Q: What chemical problem does this site on 7,8-dihydroneopterin aldolase, from Gammaproteobacteria, pose for an antibody Fv?

A: Its helices, strands and loops mix acidic and basic side chains with aromatic and aliphatic ones. A binder has to cover the nonpolar surfaces while accommodating the charges between them. Nothing here is measured in a lab: structures and outcomes alike are computed.

Q: The target sequence is: MFWSSSVATIFIEQLCVETLIGIHDWERKVPQALYFDIEAEADISAAAKSDSIDDALNYTAMAEAIEQFVYESKRLLLESLVQDLAAYLLKQFTAVQNLQITVRKPQAIAAADCAGIRVQVSRN

The starting design, our first template, is: VH: EVQLQQFGAELVKPGASVKISCKASGYDIESSAMDWVKQSHGKSLEWIGDINPFNDQTVYNQKFKGKATLTVDKSSSTAYMELRSLTSEDTAIYYCARAYSRVLDHWGQGTSVTVSS VL: DIVMTQSPSSLSVSAGEKVTMSCKSSQSLVTPVSGKLRLAWYQQKPGQPPKLLISGTKPASSGVPDRFTGSGSGTDFTLTISSVQAEDLAVYYCQNFFSEVFTFGAGTKLELK

The two are predicted to dock like this:
Amino acid sequence: MFWSSSVATIFIEQLCVETLIGIHDWERKVPQALYFDIEAEADISAAAKSDSIDDALNYTAMAEAIEQFVYESKRLLLESLVQDLAAYLLKQFTAVQNLQITVRKPQAIAAADCAGIRVQVSRN
Amino acid sequence: EVQLQQFGAELVKPGASVKISCKASGYDIESSAMDWVKQSHGKSLEWIGDINPFNDQTVYNQKFKGKATLTVDKSSSTAYMELRSLTSEDTAIYYCARAYSRVLDHWGQGTSVTVSS
Amino acid sequence: DIVMTQSPSSLSVSAGEKVTMSCKSSQSLVTPVSGKLRLAWYQQKPGQPPKLLISGTKPASSGVPDRFTGSGSGTDFTLTISSVQAEDLAVYYCQNFFSEVFTFGAGTKLELK
């Protein structure tokens, strides 16, 4: 046995959630699509050794948690939303050690494909 | 199973305030918003507002800004609504309800607030 | 705010009859990208809190009897009870969950003859 632990990145790409976001009056009345990329670093050693789904980070549960949390959000700023989401995911998924969230808002700037925010957070 | 416990009745004087509670069990209170709804006798349901217990963000129906204040005590899994400057128009049943995917999927039994001199 | 208008205000029918009731919104409740309907129906029996019945056009849970169906799109919605039972005596409310501020219709009261 030559590996004492294995750290891997579990990811979700382009998760679409339509929610209330933005400061303008129309943005409080009509949901907008946001696109999320999630990268979660976790120790996969237990799941790799046991071959048990109970030991694995459940990316389906993570996607569902993101969808519910973001969909229920009424935040004005992407900054606030993504910071709340990062804290929420670290609380709900204790196996996650490092988390990167990228959120894209396609309607933010007419001349661009999107504007967005990327955050990196670590467990204290 | 999700449960929201409210106490049944409050009798208060005009001009006073009342704080009514909603104790959540069967789920993590930080995982869902808590909404409050007013129902006057013979009238429809009016949405008062909601609170996200994770960050304490509140959104109020404009009609109830200044009248209602929503808070949550995470350690006791209890949401609160304070109604201030009570008048006879505030006499109603007040429900708490859990939002799941923004629909109100579980409701408390309601607290009847009666404002009388 | 989105205005929700329900009609009729009351219905009186015999057990076993089919009932329809209408809900109209002052703007579309369909999300722009995924096309999802953000409308709910609630049932409130006498002396009870409201109970979630329909989300969009689908029953909210398997506990909702299959005689209840939601339909409609855009701004016009219908709740149908295919064969009314005695326990369906209630007020039925539609509700928008599309915008920041939730609004309810005035309700349709179902009475049995």

Where does it sit?

A: Numbering runs sequentially along each chain. The VH loops lie over the target's helices and the loop bearing Lys74, while the VL loops reach target Glu18, Tyr71 and the stretch from Arg28 to Pro31.

Q: Does asparagine in place of VH Phe54, with tryptophan in place of VL Phe97, loosen the hold on the target?

A: Yes, the predicted hold is greatly reduced. In CDR-H2, Phe54 nestles against target Phe69, Asp84, Ala87 and Tyr88, whereas the small, polar asparagine reaches only Tyr88. In CDR-L3, Trp97 loses the contact with target Tyr71. Uncovering a largely nonpolar patch is a plausible cost, but either mutation could contribute.

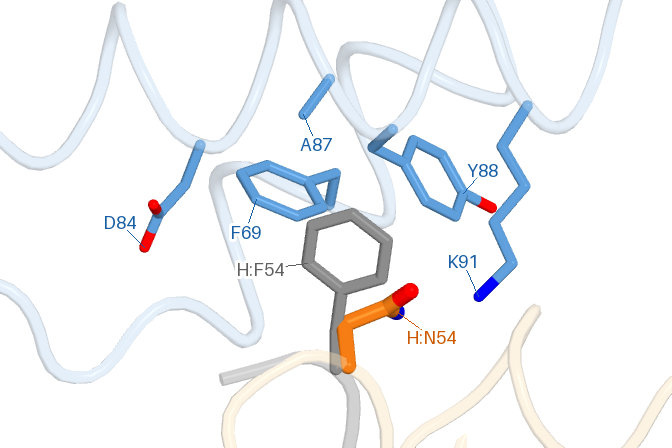
Asparagine (orange) in place of VH Phe54 (gray), with target Phe69, Asp84, Ala87, Tyr88 and Lys91 (blue). Dashes in these pictures mark polar contacts in a single prediction; the discussion ignores those that don't recur across predictions.

Q: How would you describe the impact of tryptophan in place of VH Asp50 and leucine in place of VL Glu100?

A: Strongly negative, most likely. In the template, Asp50 forms a salt bridge with target Lys74, and Glu100 forms one with target Arg28. Neither hydrophobic replacement can pair with a charge, which may explain the result. The variant's placement is too uncertain for new contacts to be described.

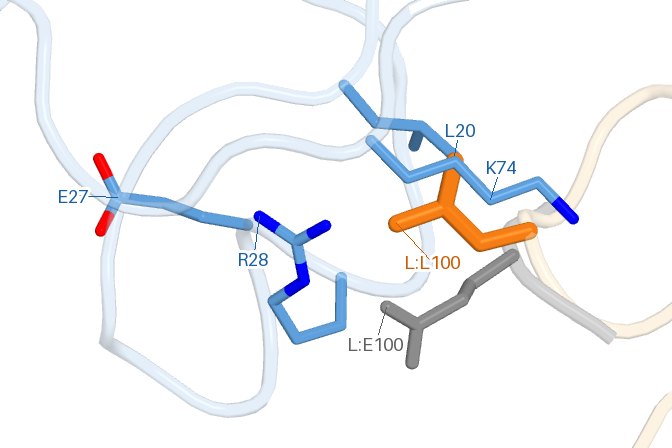
Leucine in place of VL Glu100, overlaid on the template's pose, with target Leu20, Glu27, Arg28 and Lys74.

Q: Do alanine in place of VH Ser32 and phenylalanine in place of VH Arg102 reduce affinity?

A: No, predicted affinity stays about as it is. Ser32 only grazes target Glu72, and alanine has no consistent contact. In CDR-H3, phenylalanine lies against target Tyr71 and Glu72 as arginine does, and also meets target Lys74 without bringing a like charge. Either large side chain seems to serve.

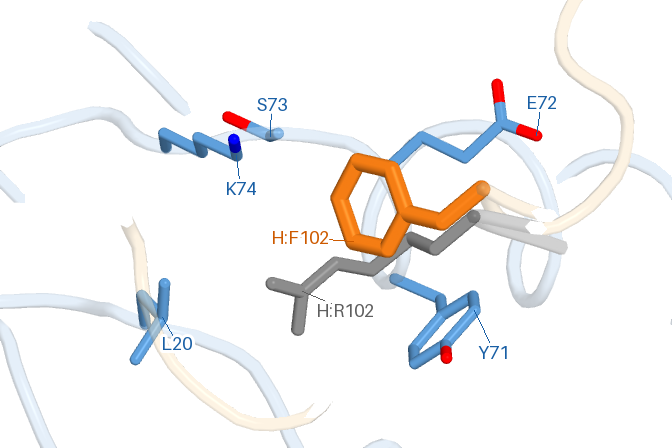
Phenylalanine in place of VH Arg102, with target Tyr71, Glu72 and Lys74.

Q: Do aspartates in place of VL Thr31 and VL Ser34 weaken or strengthen the association?

A: Neither, by prediction. These CDR-L1 residues trade hydrogen bonds to target Glu18 for like charges beside it. VL Arg38 gains a salt bridge to Glu18, which may offset the repulsion.

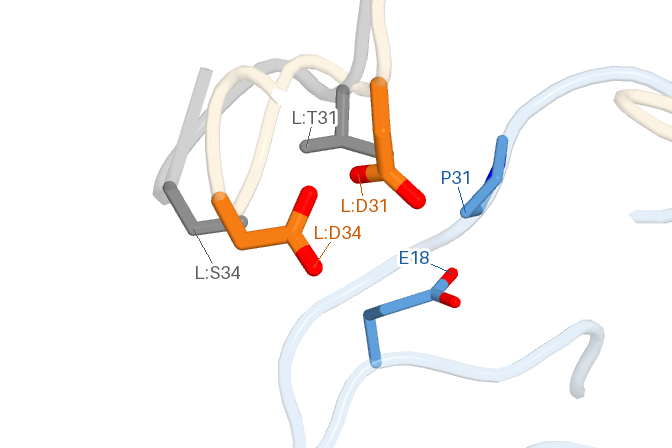
Aspartates in place of VL Thr31 and VL Ser34, with target Glu18 and Pro31.

Q: Were the binder to carry serine in place of VH Phe54 and glutamate in place of VL Ser99, how would it fare?

A: Likely worse than the template. Serine hydrogen-bonds to target Arg75 but gives up the ring's packing, and VH Asn55 loses its bond to target Asp84. Glu99 rests against target Lys29, as Ser99 does. Suspicion falls on the missing ring again, though it is not tested alone.

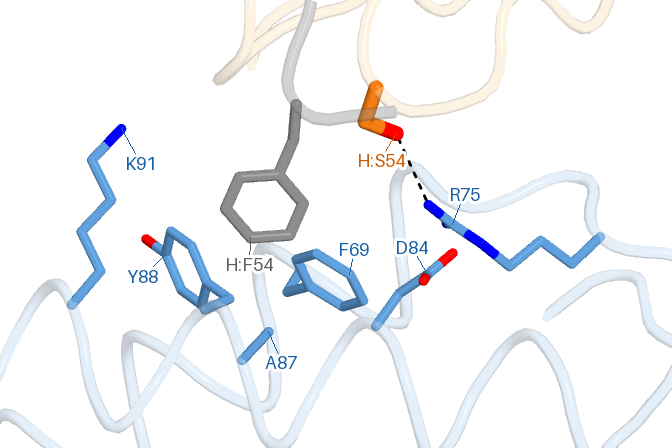
Serine in place of VH Phe54, with target Phe69, Arg75, Asp84 and Tyr88.

Q: Do threonines in place of VH Asn55 and VL Ser34 loosen the hold?

A: No, the modelled hold is essentially unaffected. Thr55 still touches target Asp84 but lacks asparagine's hydrogen bond, which therefore looks dispensable. Thr34 retains a hydroxyl and keeps serine's bonds to target Glu18.

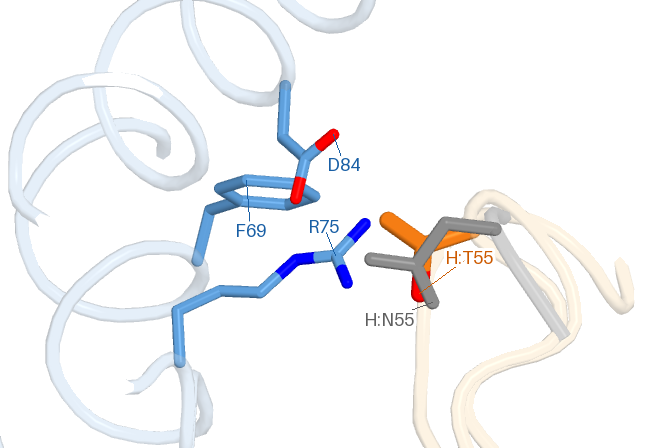
Threonine in place of VH Asn55, with target Phe69, Arg75 and Asp84.

Q: What is the impact of lysine in place of VL Phe98?

A: Severely negative, most likely, and this mutation stands alone. In CDR-L3, the ring covers target Val30 and Pro31, while lysine touches only Pro31. A flexible, charged chain is probably a poor substitute for a flat ring on this nonpolar loop.

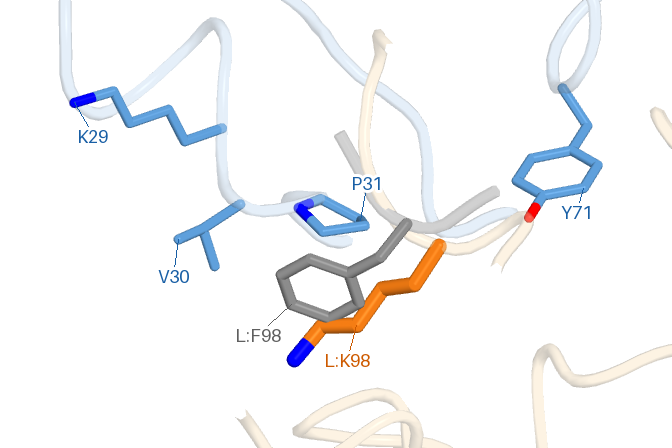
Lysine in place of VL Phe98, with target Lys29, Val30, Pro31 and Tyr71.

Q: Do aspartate in place of VH Glu30 and tyrosine in place of VL Phe98 reduce affinity?

A: No, expected affinity is much the same. The shorter acid keeps the salt bridge with target Lys91. Tyrosine, like lysine, touches target Pro31 without Val30, so losing Val30 does not by itself explain lysine's result. Keeping an uncharged ring seems to matter more.

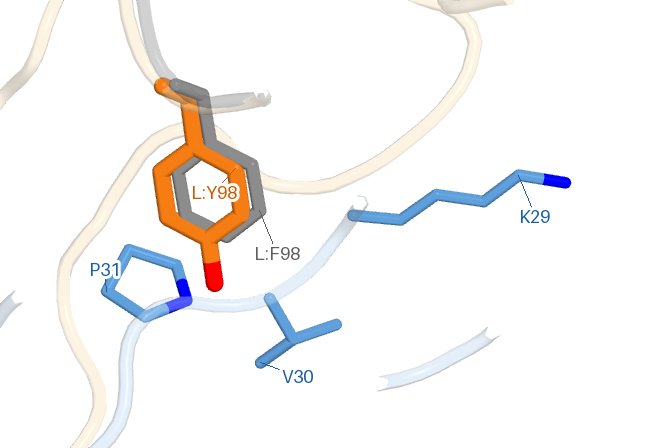
Tyrosine in place of VL Phe98, with target Lys29, Val30 and Pro31.

Q: Does lysine in place of VL Ser34 weaken or strengthen the association?

A: It is predicted to strengthen it, and this variant becomes the template. Serine bonds only to target Glu18. Lysine keeps the backbone bond there, lies along target Cys16 and Glu18, hydrogen-bonds to the Cys16 backbone and reaches target Glu67 for a salt bridge. Since the variants with aspartate or threonine change little, the gain plausibly comes from length combined with positive charge.

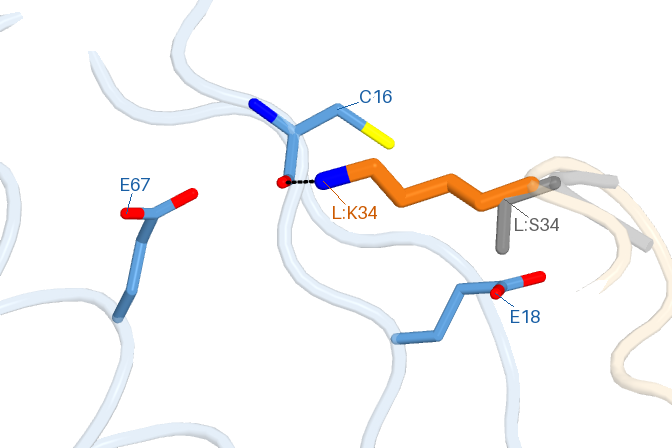
Lysine in place of VL Ser34, with target Cys16, Glu18 and Glu67.

Q: How would the binder fare with tyrosine in place of VH Ser32?

A: Likely worse than the template. This CDR-H1 serine only brushes target Gln68 and Glu72. Tyrosine presses against Gln68, and VH Asp28 picks up a salt bridge with target Lys91, so the contacts do not explain the decline. The earlier tolerance of alanine hints that a small residue fits best.

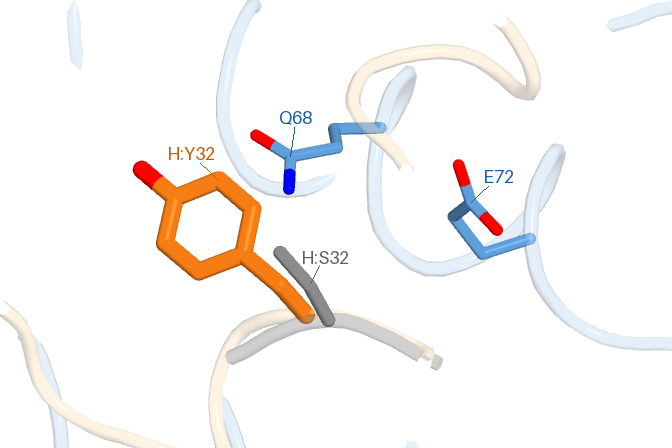
Tyrosine in place of VH Ser32, with target Gln68 and Glu72.

Q: Does arginine in place of VH Ser101, with lysine in place of VL Phe102, loosen the hold?

A: No, the predicted hold becomes firmer, and both mutations join the template. Ser101, in CDR-H3, makes a backbone hydrogen bond to target Glu72. Arginine makes one to target Gln68 instead, lies along target Glu67 and Tyr71, and forms a salt bridge with Glu67. VL Phe102 scarcely meets target Lys74, and its replacement has no lasting contact. Arginine looks the likelier contributor, but the two are not separated.

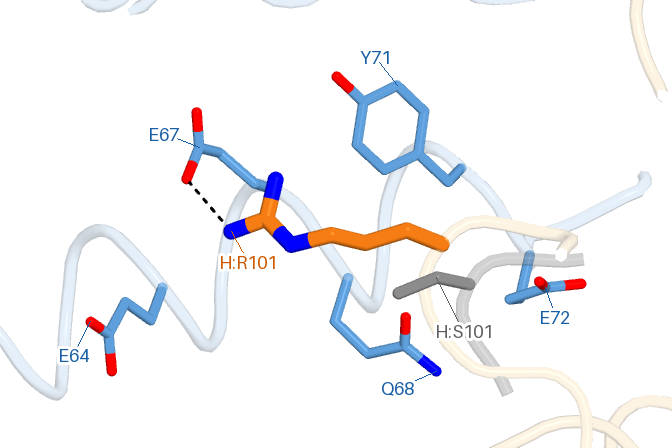
Arginine in place of VH Ser101, with target Glu64, Glu67, Gln68, Tyr71 and Glu72.

Q: How would you describe the impact of asparagine in place of VL Leu37?

A: Negligible, most likely. Neither residue at this CDR-L1 position stays in contact with the target, so the change in polarity presumably has little to act on.

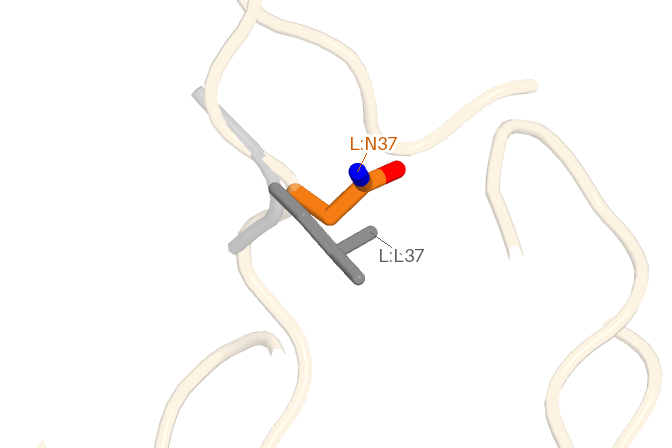
Asparagine in place of VL Leu37, with no target residue near enough to be drawn.

Q: Does methionine in place of VL Pro32 reduce affinity?

A: No, computed affinity stays roughly level. Proline only skims target Glu18 and Pro31. Methionine has the backbone NH that proline lacks, and its backbone hydrogen-bonds to Glu18, but the extra bond brings no evident benefit.

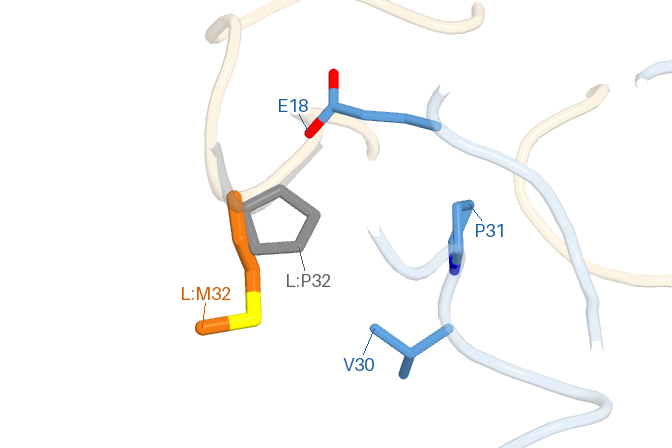
Methionine in place of VL Pro32, with target Glu18, Val30 and Pro31.

Q: Do histidine in place of VH Arg101 and glycine in place of VL Ser99 weaken or strengthen the association?

A: They are expected to weaken it. Histidine keeps the contacts with target Gln68 and Tyr71 but, being shorter and mostly neutral, loses target Glu67. Glycine gives up serine's packing against target Lys29, and VH Asn52 loses its contacts with target Glu72 and Lys74. This fits a role for the arginine salt bridge without proving it.

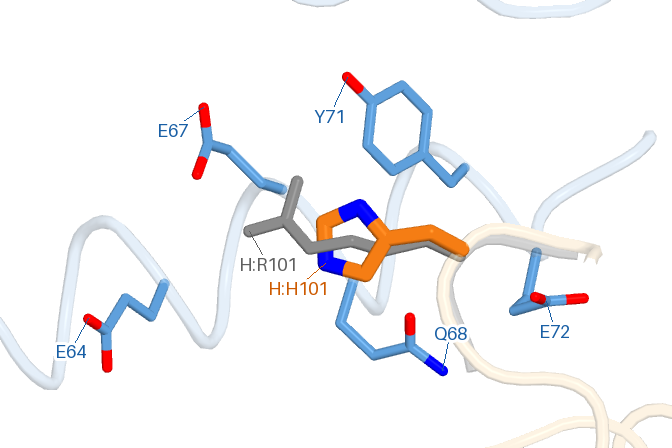
Histidine in place of VH Arg101, with target Glu67, Gln68 and Tyr71.

Q: Were the binder to carry glycine in place of VH Asn52 and glutamate in place of VH Phe54, how would it fare?

A: Likely far worse than the template. Asn52 bonds to the backbone of target Glu72 and rests on target Lys74, while glycine offers only a backbone bond to Lys74. Glu54 hardly reaches target Arg75 and Tyr88, and VH Glu30 loses its salt bridge with target Lys91. Abandoning the nonpolar patch probably costs, though glycine may too.

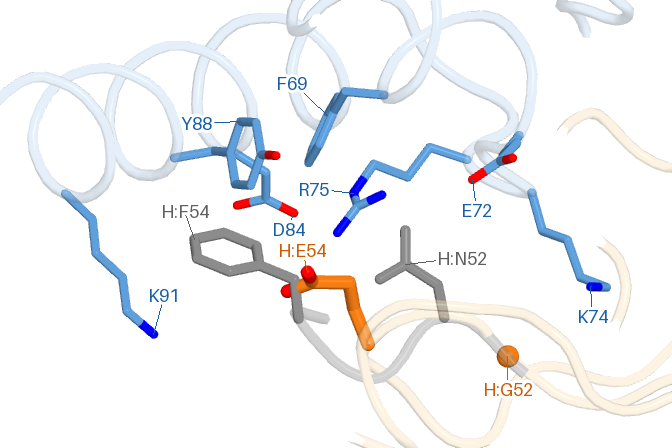
Glutamate in place of VH Phe54 and glycine in place of VH Asn52, with target Phe69, Glu72, Lys74, Arg75 and Tyr88.

Q: Which design comes out best overall?

A: The one with lysine in place of VL Ser34, arginine in place of VH Ser101 and lysine in place of VL Phe102. It is predicted to bind far better than the start, with a confidently modelled interface.

Its sequence is: VH: EVQLQQFGAELVKPGASVKISCKASGYDIESSAMDWVKQSHGKSLEWIGDINPFNDQTVYNQKFKGKATLTVDKSSSTAYMELRSLTSEDTAIYYCARAYRRVLDHWGQGTSVTVSS VL: DIVMTQSPSSLSVSAGEKVTMSCKSSQSLVTPVKGKLRLAWYQQKPGQPPKLLISGTKPASSGVPDRFTGSGSGTDFTLTISSVQAEDLAVYYCQNFFSEVKTFGAGTKLELK

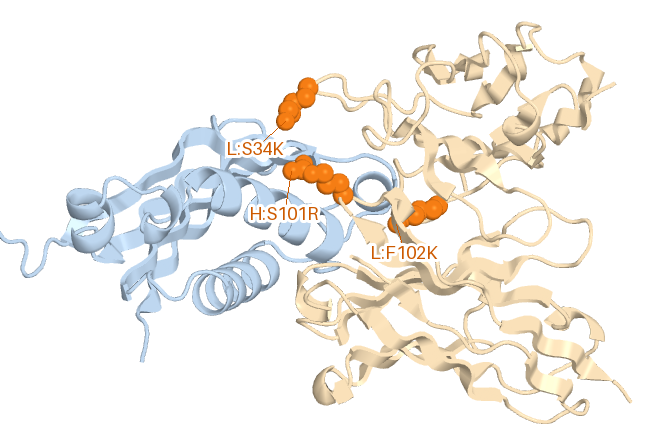
The final complex, with the target pale blue, the binder pale orange and side chains that differ from the start as orange spheres.

Q: What does this target want from a binder?

A: The predictions favor two aromatic anchors: phenylalanine at VH 54 against target Phe69, Ala87 and Tyr88, and phenylalanine or tyrosine at VL 98 against target Pro31. The VH 54 evidence comes only from paired mutations.

They also favor long, positive side chains at VL 34 and VH 101, facing the acidic surface of target Glu18 and Glu67. In the final model, VH Arg101 holds the Glu67 salt bridge, while VL Lys34 lies along target Cys16 and Glu18. Acids at VH 30, VH 50 and VL 100 pair with target Lys91, Lys74 and Arg28 respectively, and appear worth keeping.

VL 32 and VL 37 tolerate the mutations tried. The predictions argue against polar or charged replacements for the anchor rings, a bulky ring at VH 32, and exchanging the acids at VH 50 and VL 100 together for hydrophobic residues.